The target is the beta-lactamase-inhibitor-like PepSY-like domain-containing protein from Allomuricauda.

Target sequence: MSIMKNLIIVLLLIGSSAQAYAQDVFFKAKLDAEEVPAAIVEAVEKDFPGFSVTEYAAIPLEVVDEEVFVDTTKKPGSEYDTYQLVLTQGNDRYLDATYKVDGELLSTVEHLKNVTPPARVRNSVAEMYPGWTIEKDAFKMVHYEGKKAKERYKLVLGKDDKKMKVFTDENGKILKVS

Starting minibinder sequence: QNLNGPVDEFEFFDLQDDIYDYYPEPPDEIRARLRFLLLVPKQPGAGAYFEDLRRDFEEWRRENQ

Co-folded model of the target and the binder:
Amino acid sequence: MSIMKNLIIVLLLIGSSAQAYAQDVFFKAKLDAEEVPAAIVEAVEKDFPGFSVTEYAAIPLEVVDEEVFVDTTKKPGSEYDTYQLVLTQGNDRYLDATYKVDGELLSTVEHLKNVTPPARVRNSVAEMYPGWTIEKDAFKMVHYEGKKAKERYKLVLGKDDKKMKVFTDENGKILKVS
Amino acid sequence: QNLNGPVDEFEFFDLQDDIYDYYPEPPDEIRARLRFLLLVPKQPGAGAYFEDLRRDFEEWRRENQ
């Protein structure tokens, strides 16, 4: 009876850490370079010249209704069909590239800091929030194979001692304010 | 962020941007958590996983100010 109670308590404590465990079981977050298929190594050099690959990961993925999920039907540690690479160029630009085992590029996510937003973004924000100044900005691009790239700007605005955050698309459409 | 729903795109962008402002090279654990959420933002439990990451980062930031 006490052994079973202790086992249940341990399983509940393990369950409360489930996010870290699930990540380790299905998402091998740190591969050695030797574990990356040669086709992917070759493709990344061709697709992203001038970038350095700093990290490798593997995850079994499935696509359902244009959304991506972990394929939990595959055994952890078995063969993976998708790999994620982290690429860097300098301190301000990083990129996550997701590849199939055969070297096909499935998606790209790019994040830049300290970019100058396009005029259409700057003008849209100036028109909506007169008197506010853009103090910081960041850019994110997400591109899934076969789809148009999605571009997003985060702008930190200041006026006197007040701050706000504005998120826009590439055309300056205001998507969220906080 | 709704704990029972998917990761909100703008809250994730905001957190990711904030982390890279304070960490030119984030610790391996933080980077792995960000990359997992990037890949599968609609995975069941992703919202709670995101809030755990946000909480841990905010605690770290507070302790290292």

Every structure and binding effect described here is predicted by computation, not measured.

## Trial 1

Q: Is F to G at position 13 better, worse or a tie? In the binder's first helix, F13 rests against target residues A138, F139, K140, R152, Y153, K154 and F167.

A: Worse, by prediction, so the starting sequence remains the working design. G13 only grazes the target's F139, the binder shifts, and its D18 and D21 lose salt bridges to target K154 and K136. Without a side chain, glycine probably leaves the ring's seat empty.

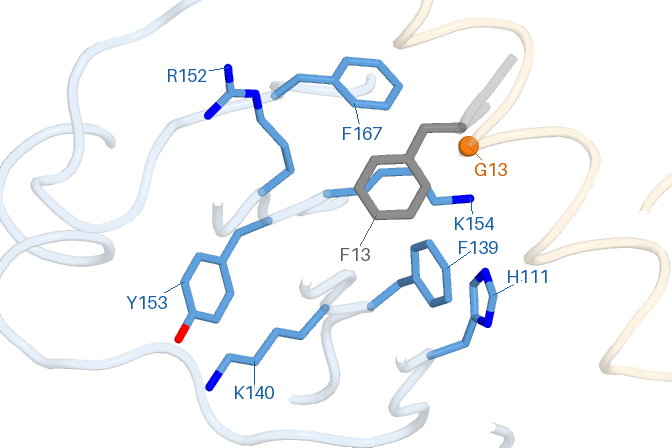
F to G at position 13, with the old side chain gray, the new residue orange and target residues including F139, Y153 and F167 blue. Each close-up shows one of several predicted models, with close polar atoms joined by dashes; the discussion ignores those that don't recur across predictions.

## Trial 2

Q: What does D to F at position 8 do to affinity? The binder's D8, in a loop, forms a salt bridge with target K176.

A: It lowers predicted affinity sharply and is dropped. No reliable bound arrangement emerges, so the new contacts are unknown. Losing the charge pair may contribute.

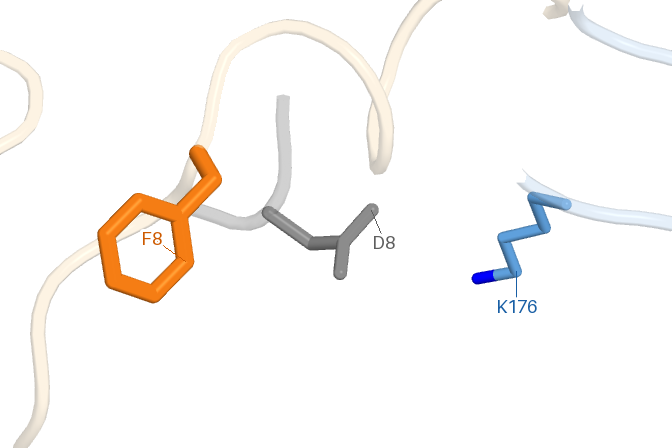
D to F at position 8 near target K176, with the variant laid onto the earlier design's pose.

## Trial 3

Q: How does Q to L at position 43 alter the interaction? This binder loop residue lies against target V70 and hydrogen-bonds to its backbone.

A: The modelled interaction is greatly diminished, and Q43 stays. Leucine merely brushes target V68, and the binder moves. Its side chain cannot hydrogen-bond, which suggests that the glutamine's amide pins this loop in place.

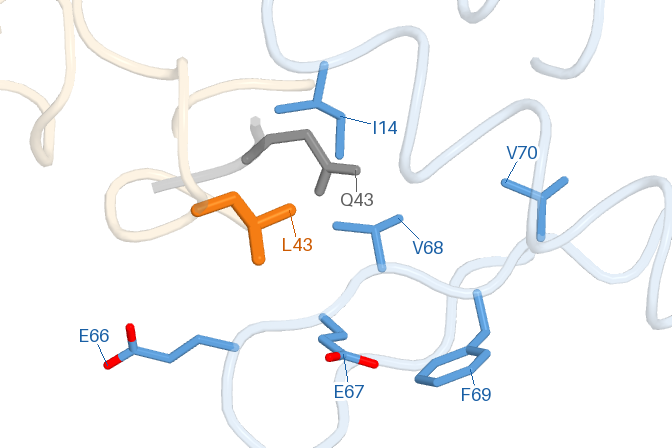
Q to L at position 43, with target V68, F69 and V70.

## Trial 4

Q: Is Q to E at position 16 likely to strengthen binding? Q16, in the binder's first helix, makes only glancing contact with target K140.

A: Yes, the prediction is stronger binding, and E16 joins the working design. It forms a salt bridge with K140 and lies against target H111, hydrogen-bonding to it. Adding charge at nearly the same size apparently outweighs losses elsewhere, including the hydrogen bond from binder Y49 to target Q23.

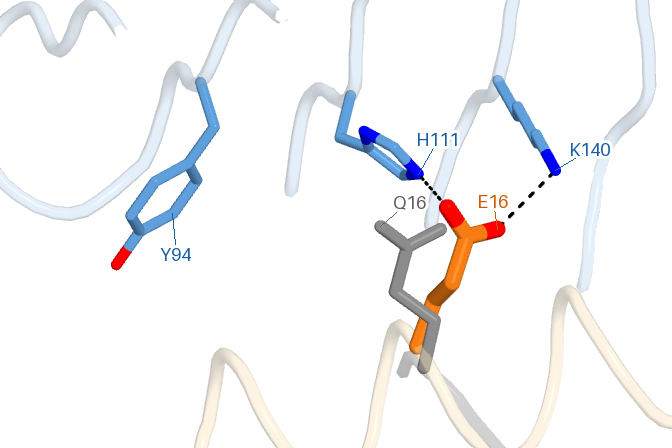
Q to E at position 16, with target Y94, H111 and K140.

## Trial 5

Q: How does D to E at position 14 change binding? The binder's D14, in the first helix, forms salt bridges with target K154 and K165 and touches F167.

A: It erodes predicted binding, so D14 stays. E14 holds on to K165 but loses K154 and F167. The charge is unchanged, so the extra length probably misplaces the carboxylate.

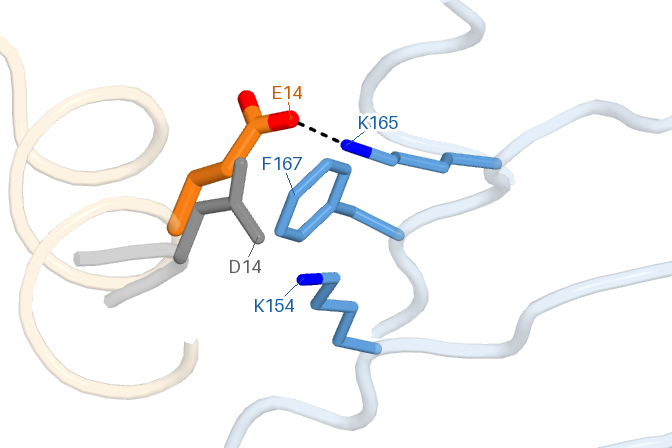
D to E at position 14, with target K154, K165 and F167.

## Trial 6

Q: Which direction does binding move with D to Q at position 14, replacing the same aspartate that pairs with target K154 and K165?

A: Steeply downward in the prediction, and the replacement is discarded. Q14 touches K165 but forms no salt bridge, and binder D8 and D18 lose theirs too. Taken with the glutamate result, this suggests that both charge and length matter here.

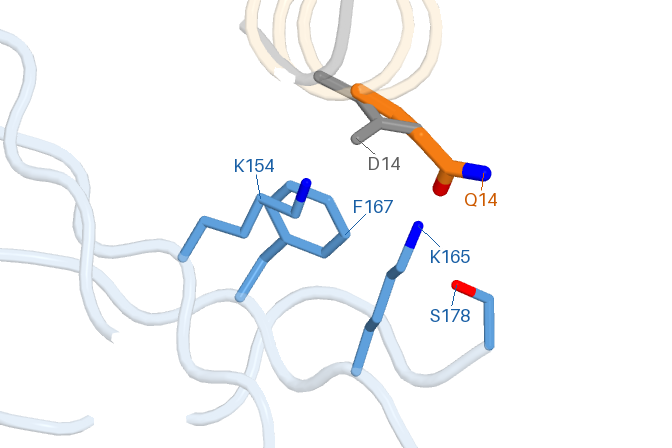
D to Q at position 14, with target K154, K165, F167 and S178.

## Trial 7

Q: Does F to P at position 13 count as better, worse or a tie? The binder's ring occupies the target patch around F139, Y153 and F167.

A: Far worse, as computed, so F13 stays. Proline reaches only target F167, and the binder shifts. Like glycine, it removes the ring, and it may also distort the helix because it lacks a backbone amide hydrogen.

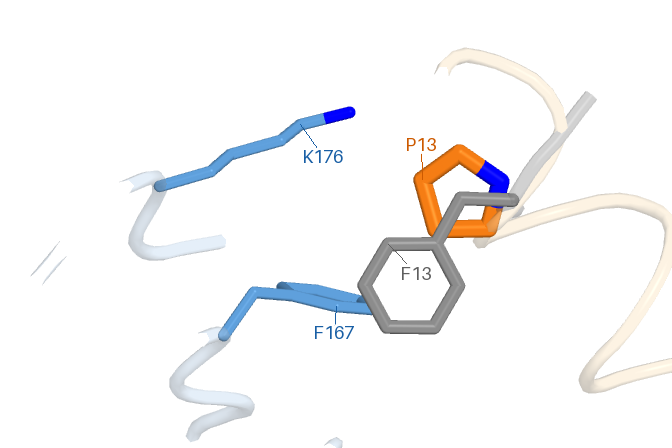
F to P at position 13 near target F167 and K176, with the old binder laid onto the new pose.

## Trial 8

Q: What happens to affinity with A to K at position 48? A48, in the binder's third helix, has no lasting contact with the target.

A: Nothing meaningful; predicted affinity holds steady, and A48 is retained. The lysine reaches target S17, but touching a small, neutral side chain probably adds little.

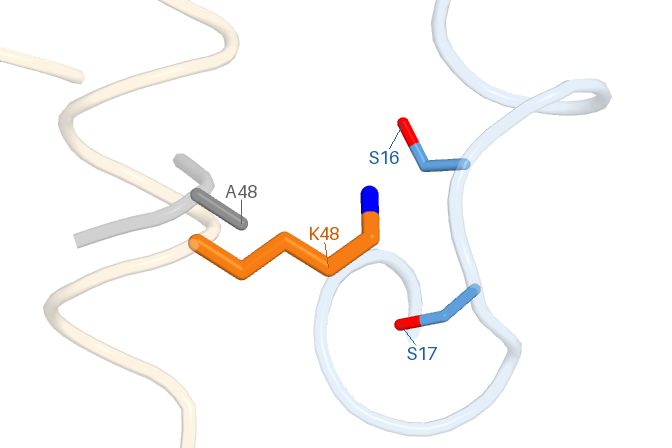
A to K at position 48, with target S16 and S17.

## Trial 9

Q: How is the interaction affected by L to S at position 39? L39, in the binder's second helix, leans on target I59 and Q84.

A: Its predicted strength is essentially unaltered, and L39 stays. Serine hydrogen-bonds to Q84 as the binder shifts. The polar contact may roughly repay the lost packing, though contacts also change elsewhere.

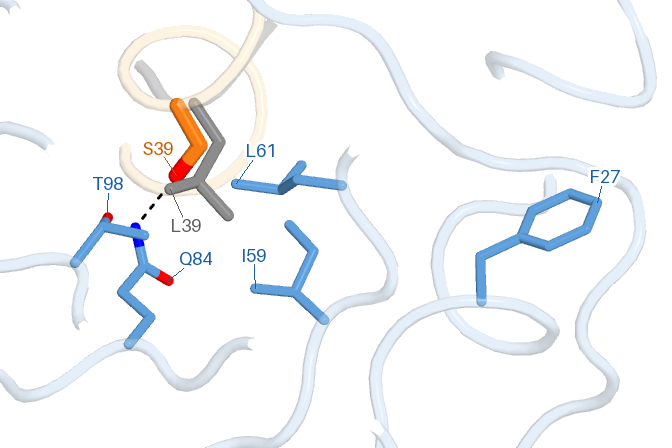
L to S at position 39, with target I59, L61 and Q84.

## Trial 10

Q: Is D to E at position 18 likely to strengthen binding? D18, in the binder's first helix, has a salt bridge with target K154.

A: No, it is predicted to be neutral and is not kept. E18 pairs with target K165 instead, while binder D17 loses its bonds to target K113. Having another lysine within reach may let this position tolerate either acid.

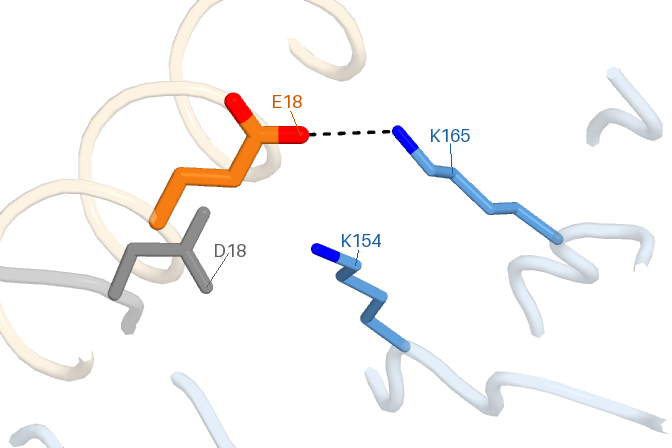
D to E at position 18, with target K154 and K165.

## Trial 11

Q: Briefly, how does F to E at position 10 change binding? F10, early in the binder's first helix, sits against target F167, L175 and K176.

A: It boosts predicted binding, and E10 joins E16 in the working design. The glutamate still touches F167 and K176 but makes no salt bridge. The binder shifts, bringing its F13 and D17 to target H111 and its E16 against target K140, while its E9 loses a salt bridge to target R152. The new seating or the nearby positive charge may help, but the contacts give no single explanation.

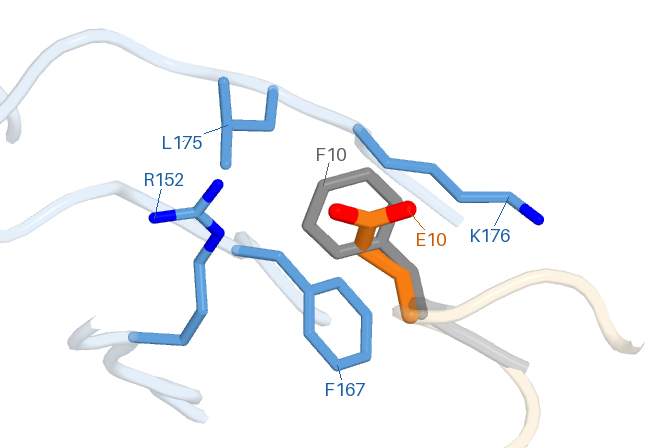
F to E at position 10, with target R152, F167, L175 and K176.

## Trial 12

Q: Which way does binding move with D to L at position 21? D21, late in the binder's first helix, forms salt bridges with target K113 and K136.

A: Downward, by prediction, so D21 remains. Leucine touches target D92, Y94 and K113, with a backbone hydrogen bond to K113, and the binder shifts. These contacts apparently cannot make up for the lost charge pairs.

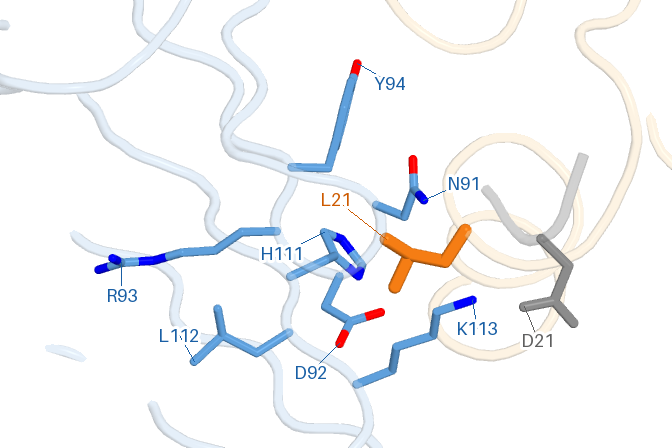
D to L at position 21, with target D92, Y94 and K113.

## Trial 13

Q: Is E to S at position 29 better, worse or a tie? E29, in the binder's second helix, just skims target F27.

A: A predicted tie, and E29 is retained. Serine makes no persistent contact with the target, so this position probably contributes little with either residue.

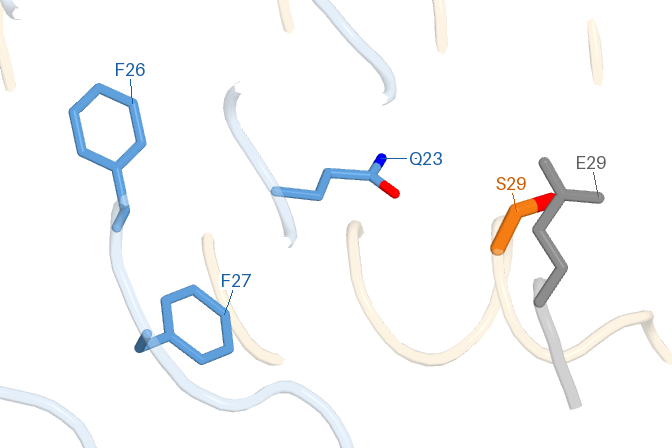
E to S at position 29, with target Q23, F26 and F27.

## Trial 14

Q: What does Y to F at position 49 do to affinity? Y49, in the binder's third helix, rests on target Q19.

A: It lowers computed affinity, and Y49 stays. Phenylalanine has no stable target contact, and binder D17 loses its hold on target H111. The rings differ only by a hydroxyl, which likely helps keep tyrosine against this polar spot.

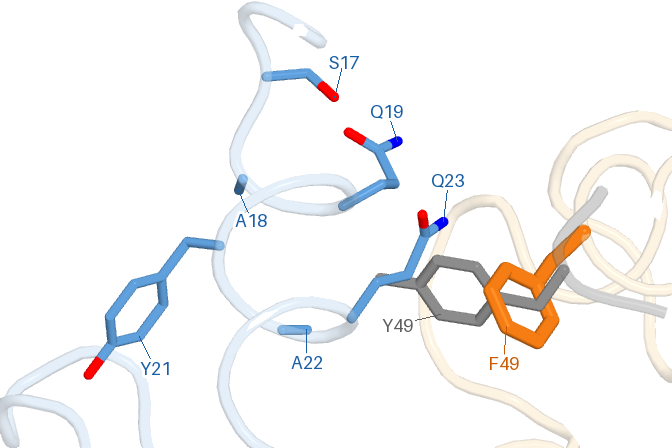
Y to F at position 49, with target Q19, A22 and Q23.

## Trial 15

Q: How does E to F at position 16 alter the interaction? The binder's E16 hydrogen-bonds to target H111 and forms a salt bridge with K140.

A: The predicted interaction is greatly diminished, so E16 stays. Phenylalanine lies against target D96 and H111 but makes neither polar bond, and the binder shifts. Since glutamate also outperforms glutamine, negative charge seems to be what this site rewards.

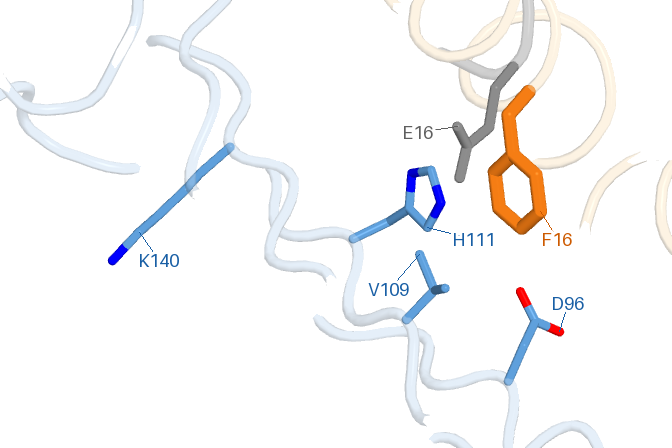
E to F at position 16, with target D96, V109, H111 and K140.

## The final design

The best design combines Q to E at position 16 with F to E at position 10. It is predicted to bind far better than the starting design, with a confidently modelled interface.

Final sequence: QNLNGPVDEEEFFDLEDDIYDYYPEPPDEIRARLRFLLLVPKQPGAGAYFEDLRRDFEEWRRENQ

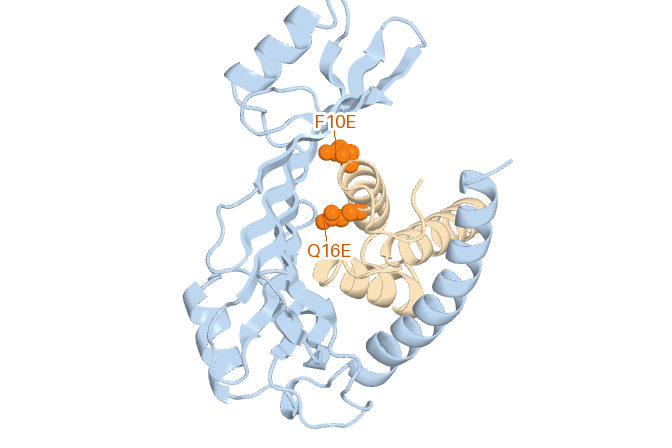
The whole final complex, with the target pale blue, the binder pale orange and the replaced side chains, E10 and E16, as orange spheres.

## What this target wants

The predictions favor an acidic first helix facing the target's lysine-rich strands, anchored by the large ring of binder F13. Around that anchor, they favor a short aspartate at 14 for target K154 and K165, glutamate at 16 for H111 and K140, and aspartate at 21 for K113 and K136. Glutamate is preferred to phenylalanine at binder position 10.

Outside that helix, they favor keeping binder D8 for target K176, binder Q43 for the backbone of target V70, and binder Y49 beside target Q19. Binder positions 18, 29, 39 and 48 each tolerate the one replacement tried, without gain.

The changes to avoid, by these predictions, are glycine or proline at 13, a longer side chain at 14 (especially an uncharged one), loss of the hydroxyl at 49, and hydrophobic replacements for the polar residues at 8, 16, 21 and 43.